# Fitting a nanobody to a strand and helix of a Pseudomonas DUF1652 protein

This site, on a DUF1652 domain-containing protein from Pseudomonas, sets a strand with free backbone groups beside a helix that mixes charged side chains with leucines. A binder has to cover greasy surface while leaving the neighbouring polar groups with partners. All structures and binding changes here are a computational model's predictions, not observations.

Target: MRRSFPAACVLLQEHFAPLGVDASMDSPHSMLVRILQPGTGATLLSIAGIACSTSLHRDDIARIIDEIESDMRLLQPQLLSRHC

Starting nanobody: QVQLQESGGGLVQPGGSLTLSCAASGYTYNIIATGWFRQAPGKENEGVAAISRKTGRTTYADSVKGRFTISRDNAKDTVYLRMNSLKPEDTAIYYCASLEYDPELGEYPKYWGQGTQVTVSS

Backbone model:
Amino acid sequence: MRRSFPAACVLLQEHFAPLGVDASMDSPHSMLVRILQPGTGATLLSIAGIACSTSLHRDDIARIIDEIESDMRLLQPQLLSRHC
Amino acid sequence: QVQLQESGGGLVQPGGSLTLSCAASGYTYNIIATGWFRQAPGKENEGVAAISRKTGRTTYADSVKGRFTISRDNAKDTVYLRMNSLKPEDTAIYYCASLEYDPELGEYPKYWGQGTQVTVSS
Repeated sequence: MRRSFPAACVLLQEHFAPLGVDASMDSPHSMLVRILQPGTGATLLSIAGIACSTSLHRDDIARIIDEIESDMRLLQPQLLSRHC
Repeated sequence: QVQLQESGGGLVQPGGSLTLSCAASGYTYNIIATGWFRQAPGKENEGVAAISRKTGRTTYADSVKGRFTISRDNAKDTVYLRMNSLKPEDTAIYYCASLEYDPELGEYPKYWGQGTQVTVSS
């Protein structure tokens, strides 16, 4: 099933909760994502150049999630930890 | 085996600019991304920026967004960090690391450079 870009963004927000996710397309082929602090909304991480389109397959959404998590693990690993 | 060599560090005044280089040699085929990290005295190691080797996807910590630009030259196996509008709080040893994929760990930093000092002082 294909999803519109706004619908895909809802799925991203659900996946990364309680972190905020602010995603937008900066071209027909790429998106910018900001990961946000819960409560304050402060930007913790900015990711540019994620490949996307206005219509996304399930596999595209999974790839986007993997890329975001990889960058979080590399640059902000504390954001992935919910437990000690 | 991959070897990483940073260069381009130095002393600069606030508001100044530097460009760091991270040259990779050895078996570089498996590198999927390169990241820059920094450690200031008395502080934990902090991720600064990363770039995907295949796609060019870039990621920045908020503290450097808009001031630092990461880029790559895959033909030379070199990644650059252009640092503009430098502040005293950017003072640190800067390290590059190459990421590889592991089926269990995912993308993780496998090889590290020796570091290059950046000092921002008036």

Numbering is sequential along each chain, with no antibody scheme applied.

At the start, nanobody T58 and Y60 pair their backbones with target A48 and S46. Nanobody R57 forms salt bridges with E67 and D71 of the target helix, and nanobody F37 and L99 rest against its L74. Each step mutates the best design so far and is compared with it.

## 1. A to S at position 33

The modelled interaction gets much stronger. In CDR1, A33 has no steady target contact, whereas S33 grazes target L74, and nanobody A50 now meets target L75. The hydroxyl may help seat the nanobody against these leucines. S33 is carried forward.

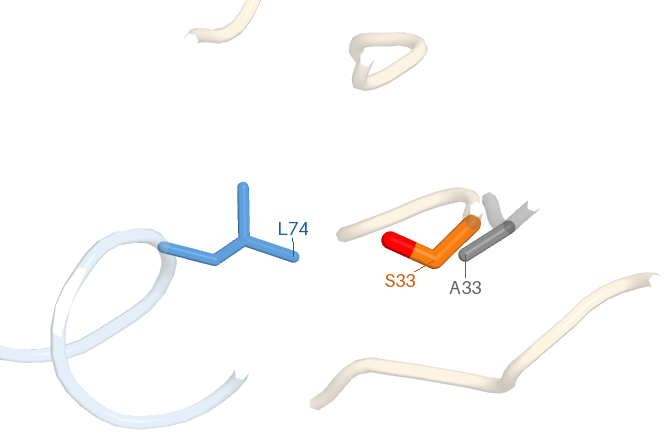
A to S at position 33 near target L74, with the old side chain gray, the new one orange and the target blue. The close-ups each come from a single predicted structure, whose polar contacts are dashed; the text follows the consensus of the predictions, so the two can differ.

## 2. E to F at position 107

This mutation is predicted to impair binding. In CDR3, E107 hydrogen-bonds to target S70 and, through its backbone, to target R73. Phenylalanine keeps only the backbone bond, suggesting that a nonpolar ring suits this polar patch poorly. E107 stays.

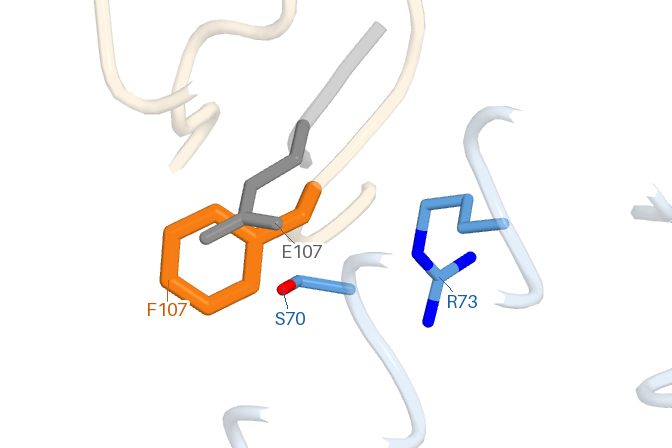
E to F at position 107, with target S70 and R73.

## 3. I to L at position 32

The variant comes out far behind in the prediction. Neither isomer touches the target steadily from this CDR1 position, so the contacts do not explain the loss. I32 stays.

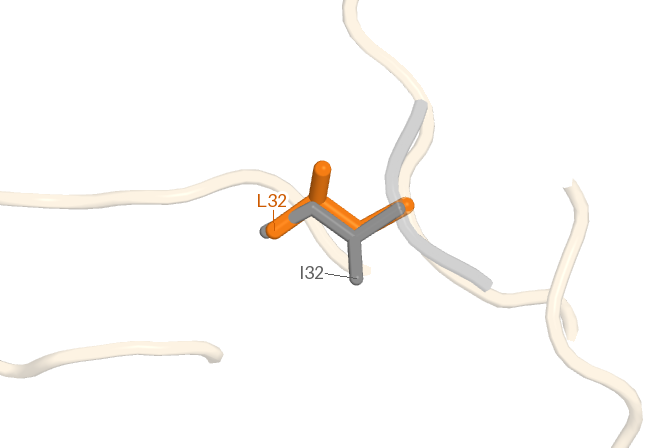
I to L at position 32, with no target residue close enough to draw.

## 4. L to I at position 105

The nanobody is predicted to bind much worse. L105 in CDR3 has no steady target contact, and isoleucine only brushes target R73. Branching nearer the backbone might disturb the loop, but the contacts offer no clear cause. L105 remains.

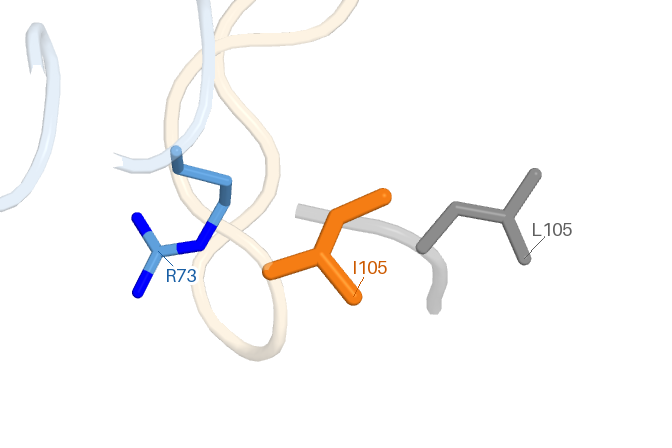
L to I at position 105 near target R73, with the old binder laid onto the new pose.

## 5. A to S at position 50

The modelled interaction gets much weaker. The methyl of A50, in CDR2, lies against target L75; with serine, the model finds no reliable binding arrangement. Even a hydroxyl may be too much in this close, greasy spot. A50 is kept.

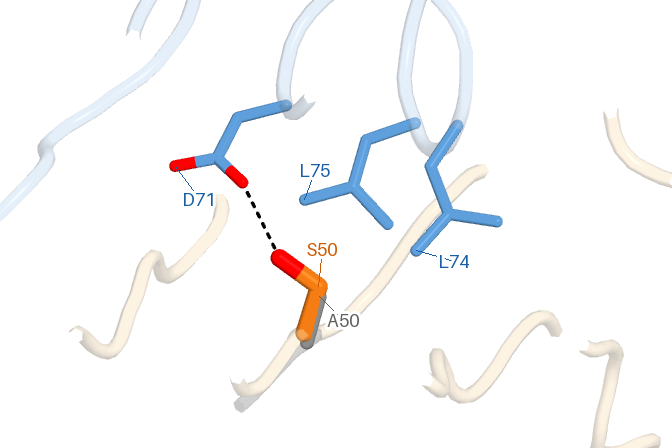
A to S at position 50, with target D71, L74 and L75.

## 6. P to I at position 109

This mutation is predicted to improve binding. P109 in CDR3 rests on target L74, yet isoleucine has no steady target contact. Its neighbours shift instead: nanobody L99 and Y108 now lie against target R73, and K110 hydrogen-bonds to the backbone of target L74, while E107 loses its bond to target S70.

Removing the proline ring plausibly lets the loop settle differently on the helix. I109 joins S33 in the best design so far.

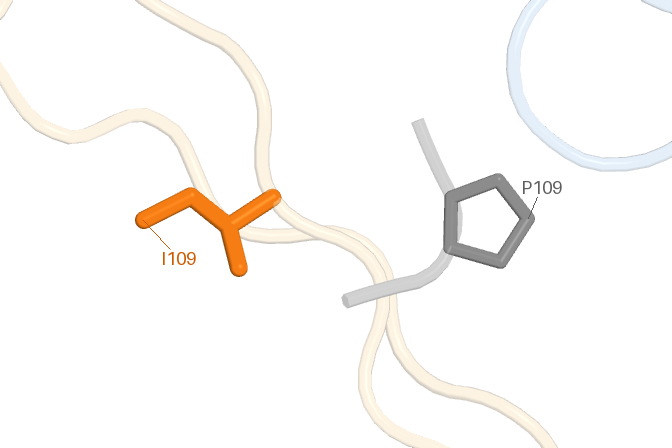
P to I at position 109, with the old binder laid onto the new pose and no target residue close enough to draw.

## 7. I to L at position 32, with I109 present

Predicted binding is about unchanged. I32 now grazes target S70, and leucine gives up that marginal contact. The same mutation was costly in step 3, so its effect appears to depend on the surrounding design. I32 is retained.

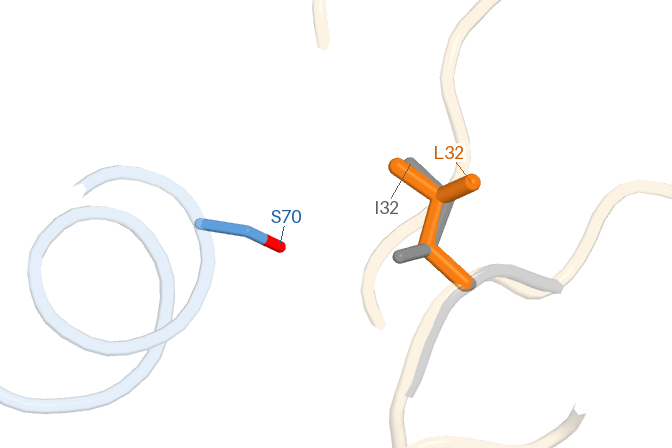
I to L at position 32, with target S70.

## 8. A to D at position 50

The variant is predicted to bind far worse. Where alanine meets target L75, aspartate leaves no trustworthy model of the complex. It would probably crowd the leucines and bury a negative charge near target D71. A50 stays.

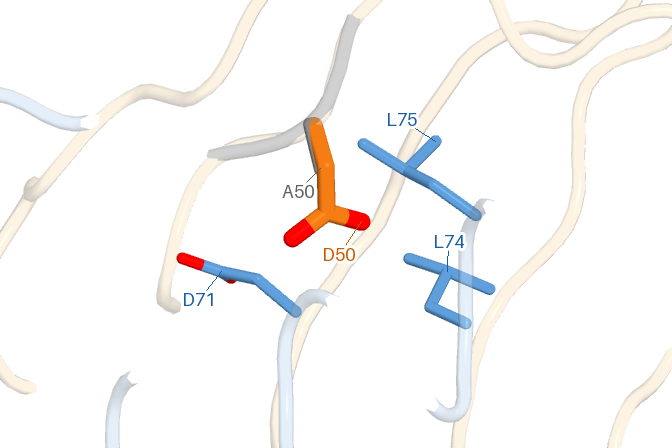
A to D at position 50 beside target D71, L74 and L75, with the variant laid onto the earlier design's pose.

## 9. A to I at position 50

In the prediction, isoleucine comes out far behind. It is nonpolar, like the alanine that touches target L75, yet the model again cannot place the nanobody with confidence. This points to limited room, beyond any cost of polarity. A50 remains.

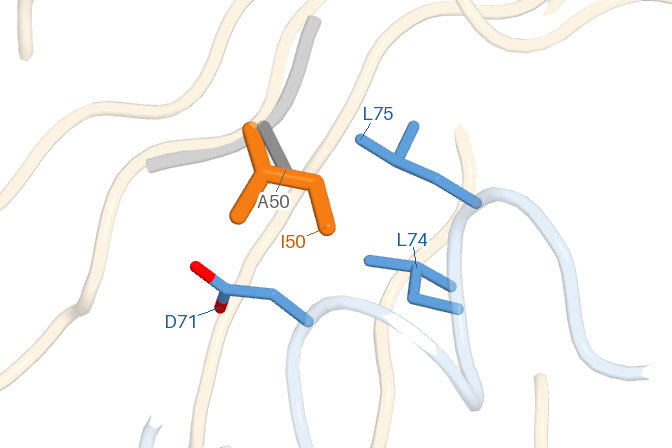
A to I at position 50, with target D71, L74 and L75.

## 10. I to Y at position 32

The modelled interaction weakens sharply. Tyrosine presses against target S70, which isoleucine only skims, but nanobody R57 loses its contact with target G49. The ring may nudge the neighbouring CDR2 out of place. I32 is kept.

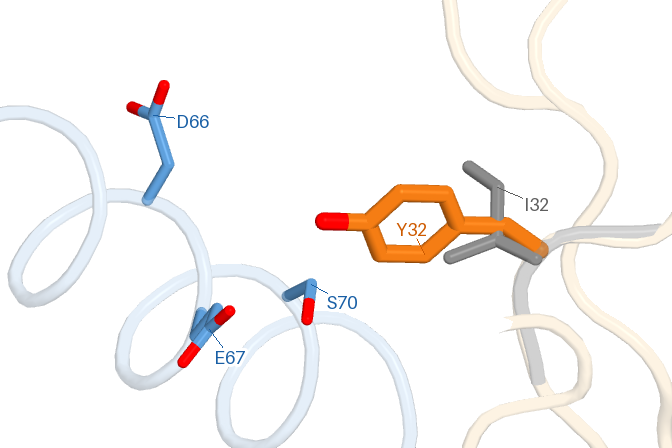
I to Y at position 32, with target D66, E67 and S70.

## 11. Y to H at position 108

The prediction comes out about level. Y108 in CDR3 lies against target R73, while histidine makes no steady contact. Nanobody L99 also leaves R73, and K110 lets go of target L74.

In exchange, nanobody E107 regains its hydrogen bond to target S70 and settles against R73 with a salt bridge. The loop seems to have comparable ways of holding this helix. Y108 stays.

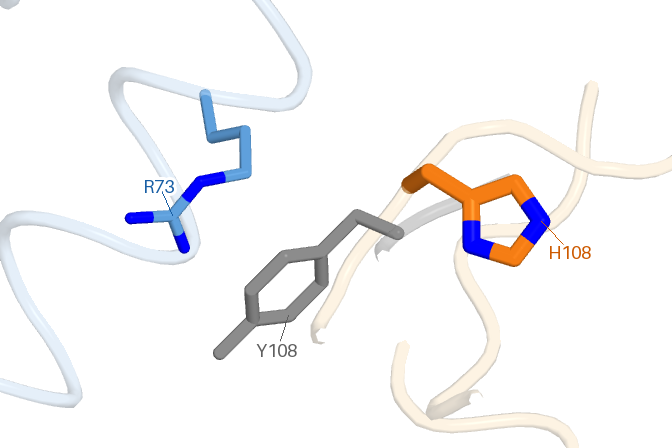
Y to H at position 108, with target R73.

## 12. A to V at position 50

Valine is predicted to impair binding severely. It touches target D71 and L74 as well as alanine's partner L75, but nanobody K110 loses its hydrogen bond to the L74 backbone. The extra contacts probably reflect crowding, consistent with every larger residue tried here. A50 is retained.

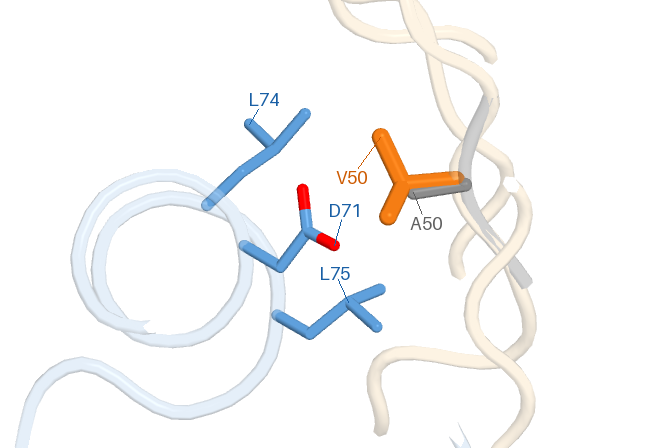
A to V at position 50, with target D71, L74 and L75.

## 13. S to A at position 33

The reversion comes out behind in the prediction. S33 lightly touches target S70 and L74, and alanine keeps only the touch on L74. This supports the benefit of serine in step 1, though such faint contacts hardly explain it. S33 stays.

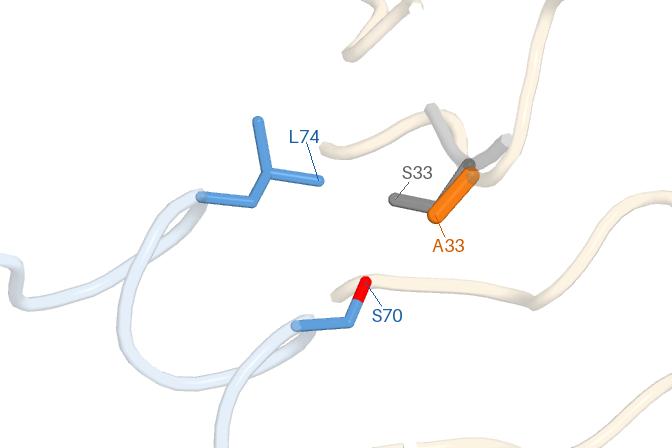
S to A at position 33, with target S70 and L74.

## 14. T to G at position 58

The nanobody is predicted to bind much worse. T58 in CDR2 pairs its backbone with target A48; with glycine, no dependable complex emerges. Glycine could form the same bond, but its flexibility likely undermines the extended shape that threonine favors. T58 remains.

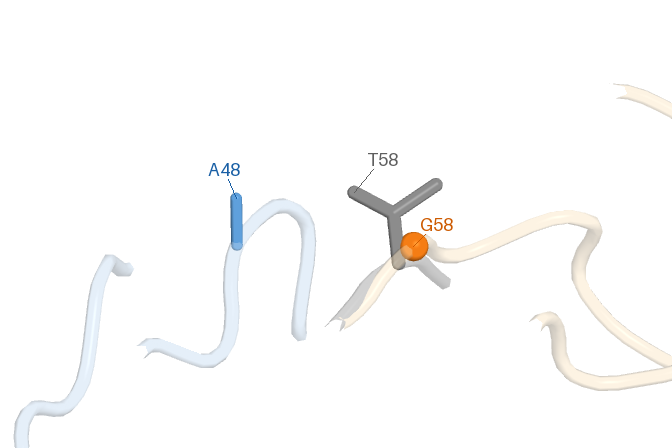
T to G at position 58, with target A48.

## 15. R to V at position 57

The modelled interaction becomes far weaker. R57 in CDR2 lies along target I47, G49, I50 and E67 and forms salt bridges with E67 and D71. Valine has neither the reach nor the charge, which likely explains why its placement on the target is uncertain. R57 is kept.

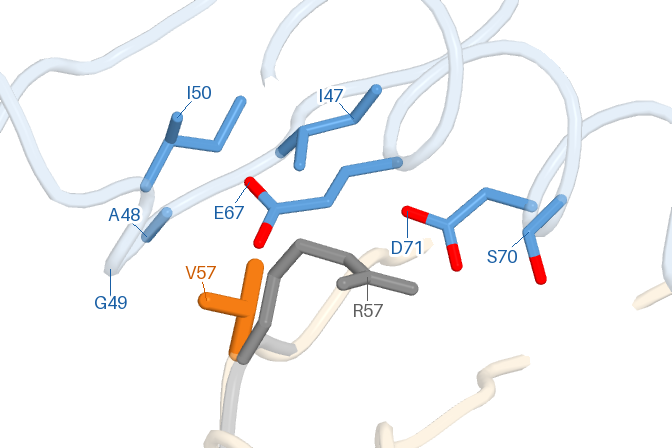
R to V at position 57 among target I47, A48, G49, I50, E67, S70 and D71, with the variant laid onto the earlier design's pose.

## 16. I to K at position 109

The two designs are predicted to bind about equally. Neither side chain contacts the target steadily. That such different residues serve alike suggests the gain in step 6 comes from removing proline. I109 stays.

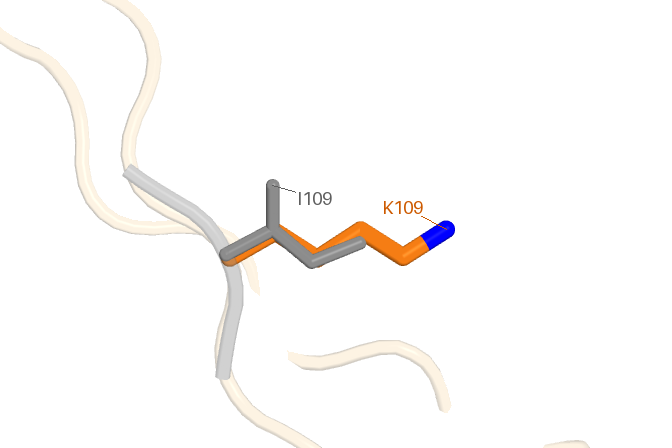
I to K at position 109, with no target residue close enough to draw.

## 17. T to V at position 59

The modelled interaction holds roughly steady. Valine in this CDR2 position keeps threonine's contacts with target L45, I47, D71 and L75 but loses the hydrogen bond to D71. Shape appears to matter more than the hydroxyl in this mostly nonpolar setting. T59 remains.

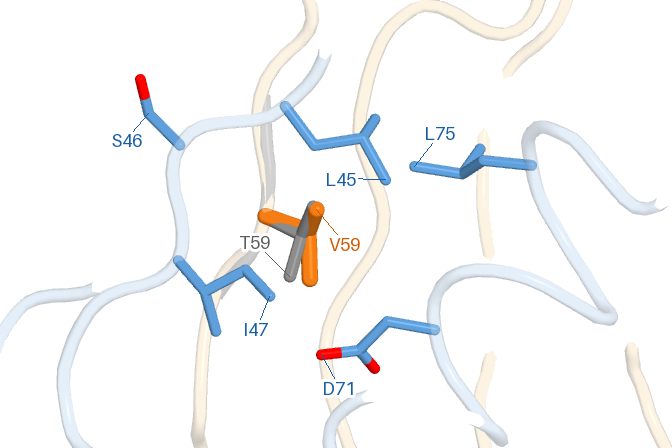
T to V at position 59, with target L45, S46, I47, D71 and L75.

## 18. L to R at position 99

This variant is predicted to bind worse. L99 in CDR3 rests on target R73 and L74. Arginine keeps the L74 contact and hydrogen-bonds to the side chain and backbone of target S70, but no longer lies against R73. Nanobody Y108 also leaves R73, and K110 stops leaning on L74. The new bonds apparently do not repay the lost packing, and the nearby positive charge of R73 may add to the cost. L99 stays.

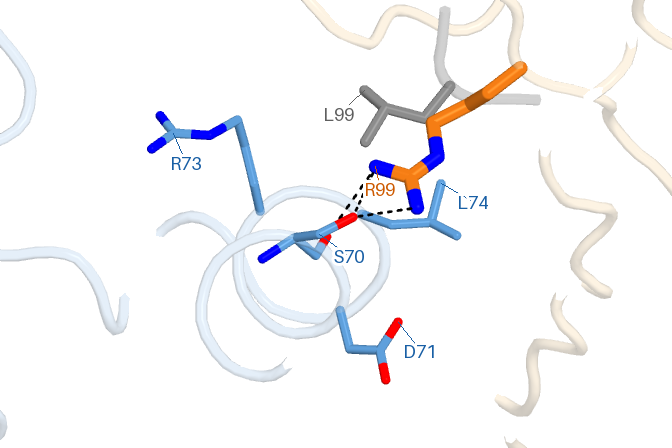
L to R at position 99, with target S70, D71, R73 and L74.

## The resulting design

The best design overall comes from step 6 and carries A to S at position 33 and P to I at position 109. It is predicted to bind far better than the starting nanobody, with a confidently modelled interface.

Final nanobody: QVQLQESGGGLVQPGGSLTLSCAASGYTYNIISTGWFRQAPGKENEGVAAISRKTGRTTYADSVKGRFTISRDNAKDTVYLRMNSLKPEDTAIYYCASLEYDPELGEYIKYWGQGTQVTVSS

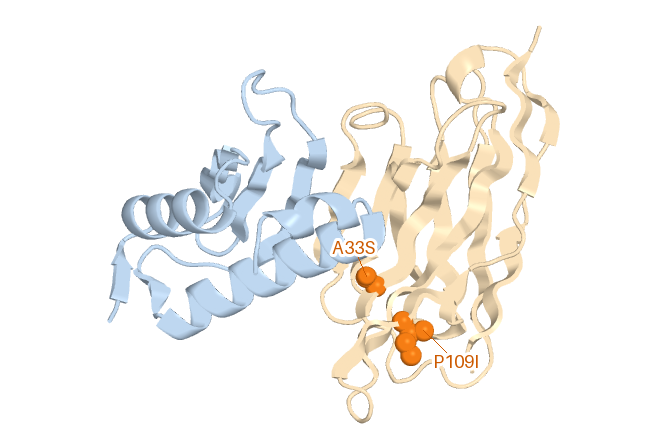
The whole final complex, with the target pale blue, the nanobody pale orange and the side chains that differ from the start as orange spheres.

## What this target wants from a binder

Along the target strand, the predictions favor backbone pairing through nanobody T58 and Y60, with a small branched residue, threonine or valine, at 59. They favor a long, positive arginine at 57, reaching target E67 and D71. Framework F37 covers target L74 and L75, while nanobody D62 and K65 touch target T43 and S46, though these and Y60 are untested by mutation.

Against the helix, the predictions favor alanine at nanobody position 50, serine at 33 and leucine at 99. CDR3 fares better with isoleucine or lysine than with proline at 109, and it can hold target R73 through either Y108 or E107.

The predictions argue against residues larger than alanine at 50, glycine at 58, valine at 57, tyrosine at 32 and arginine at 99. Phenylalanine at 107 and isoleucine at 105 are also disfavored, though tried only with P109 present. Added contacts help little here when they displace existing ones.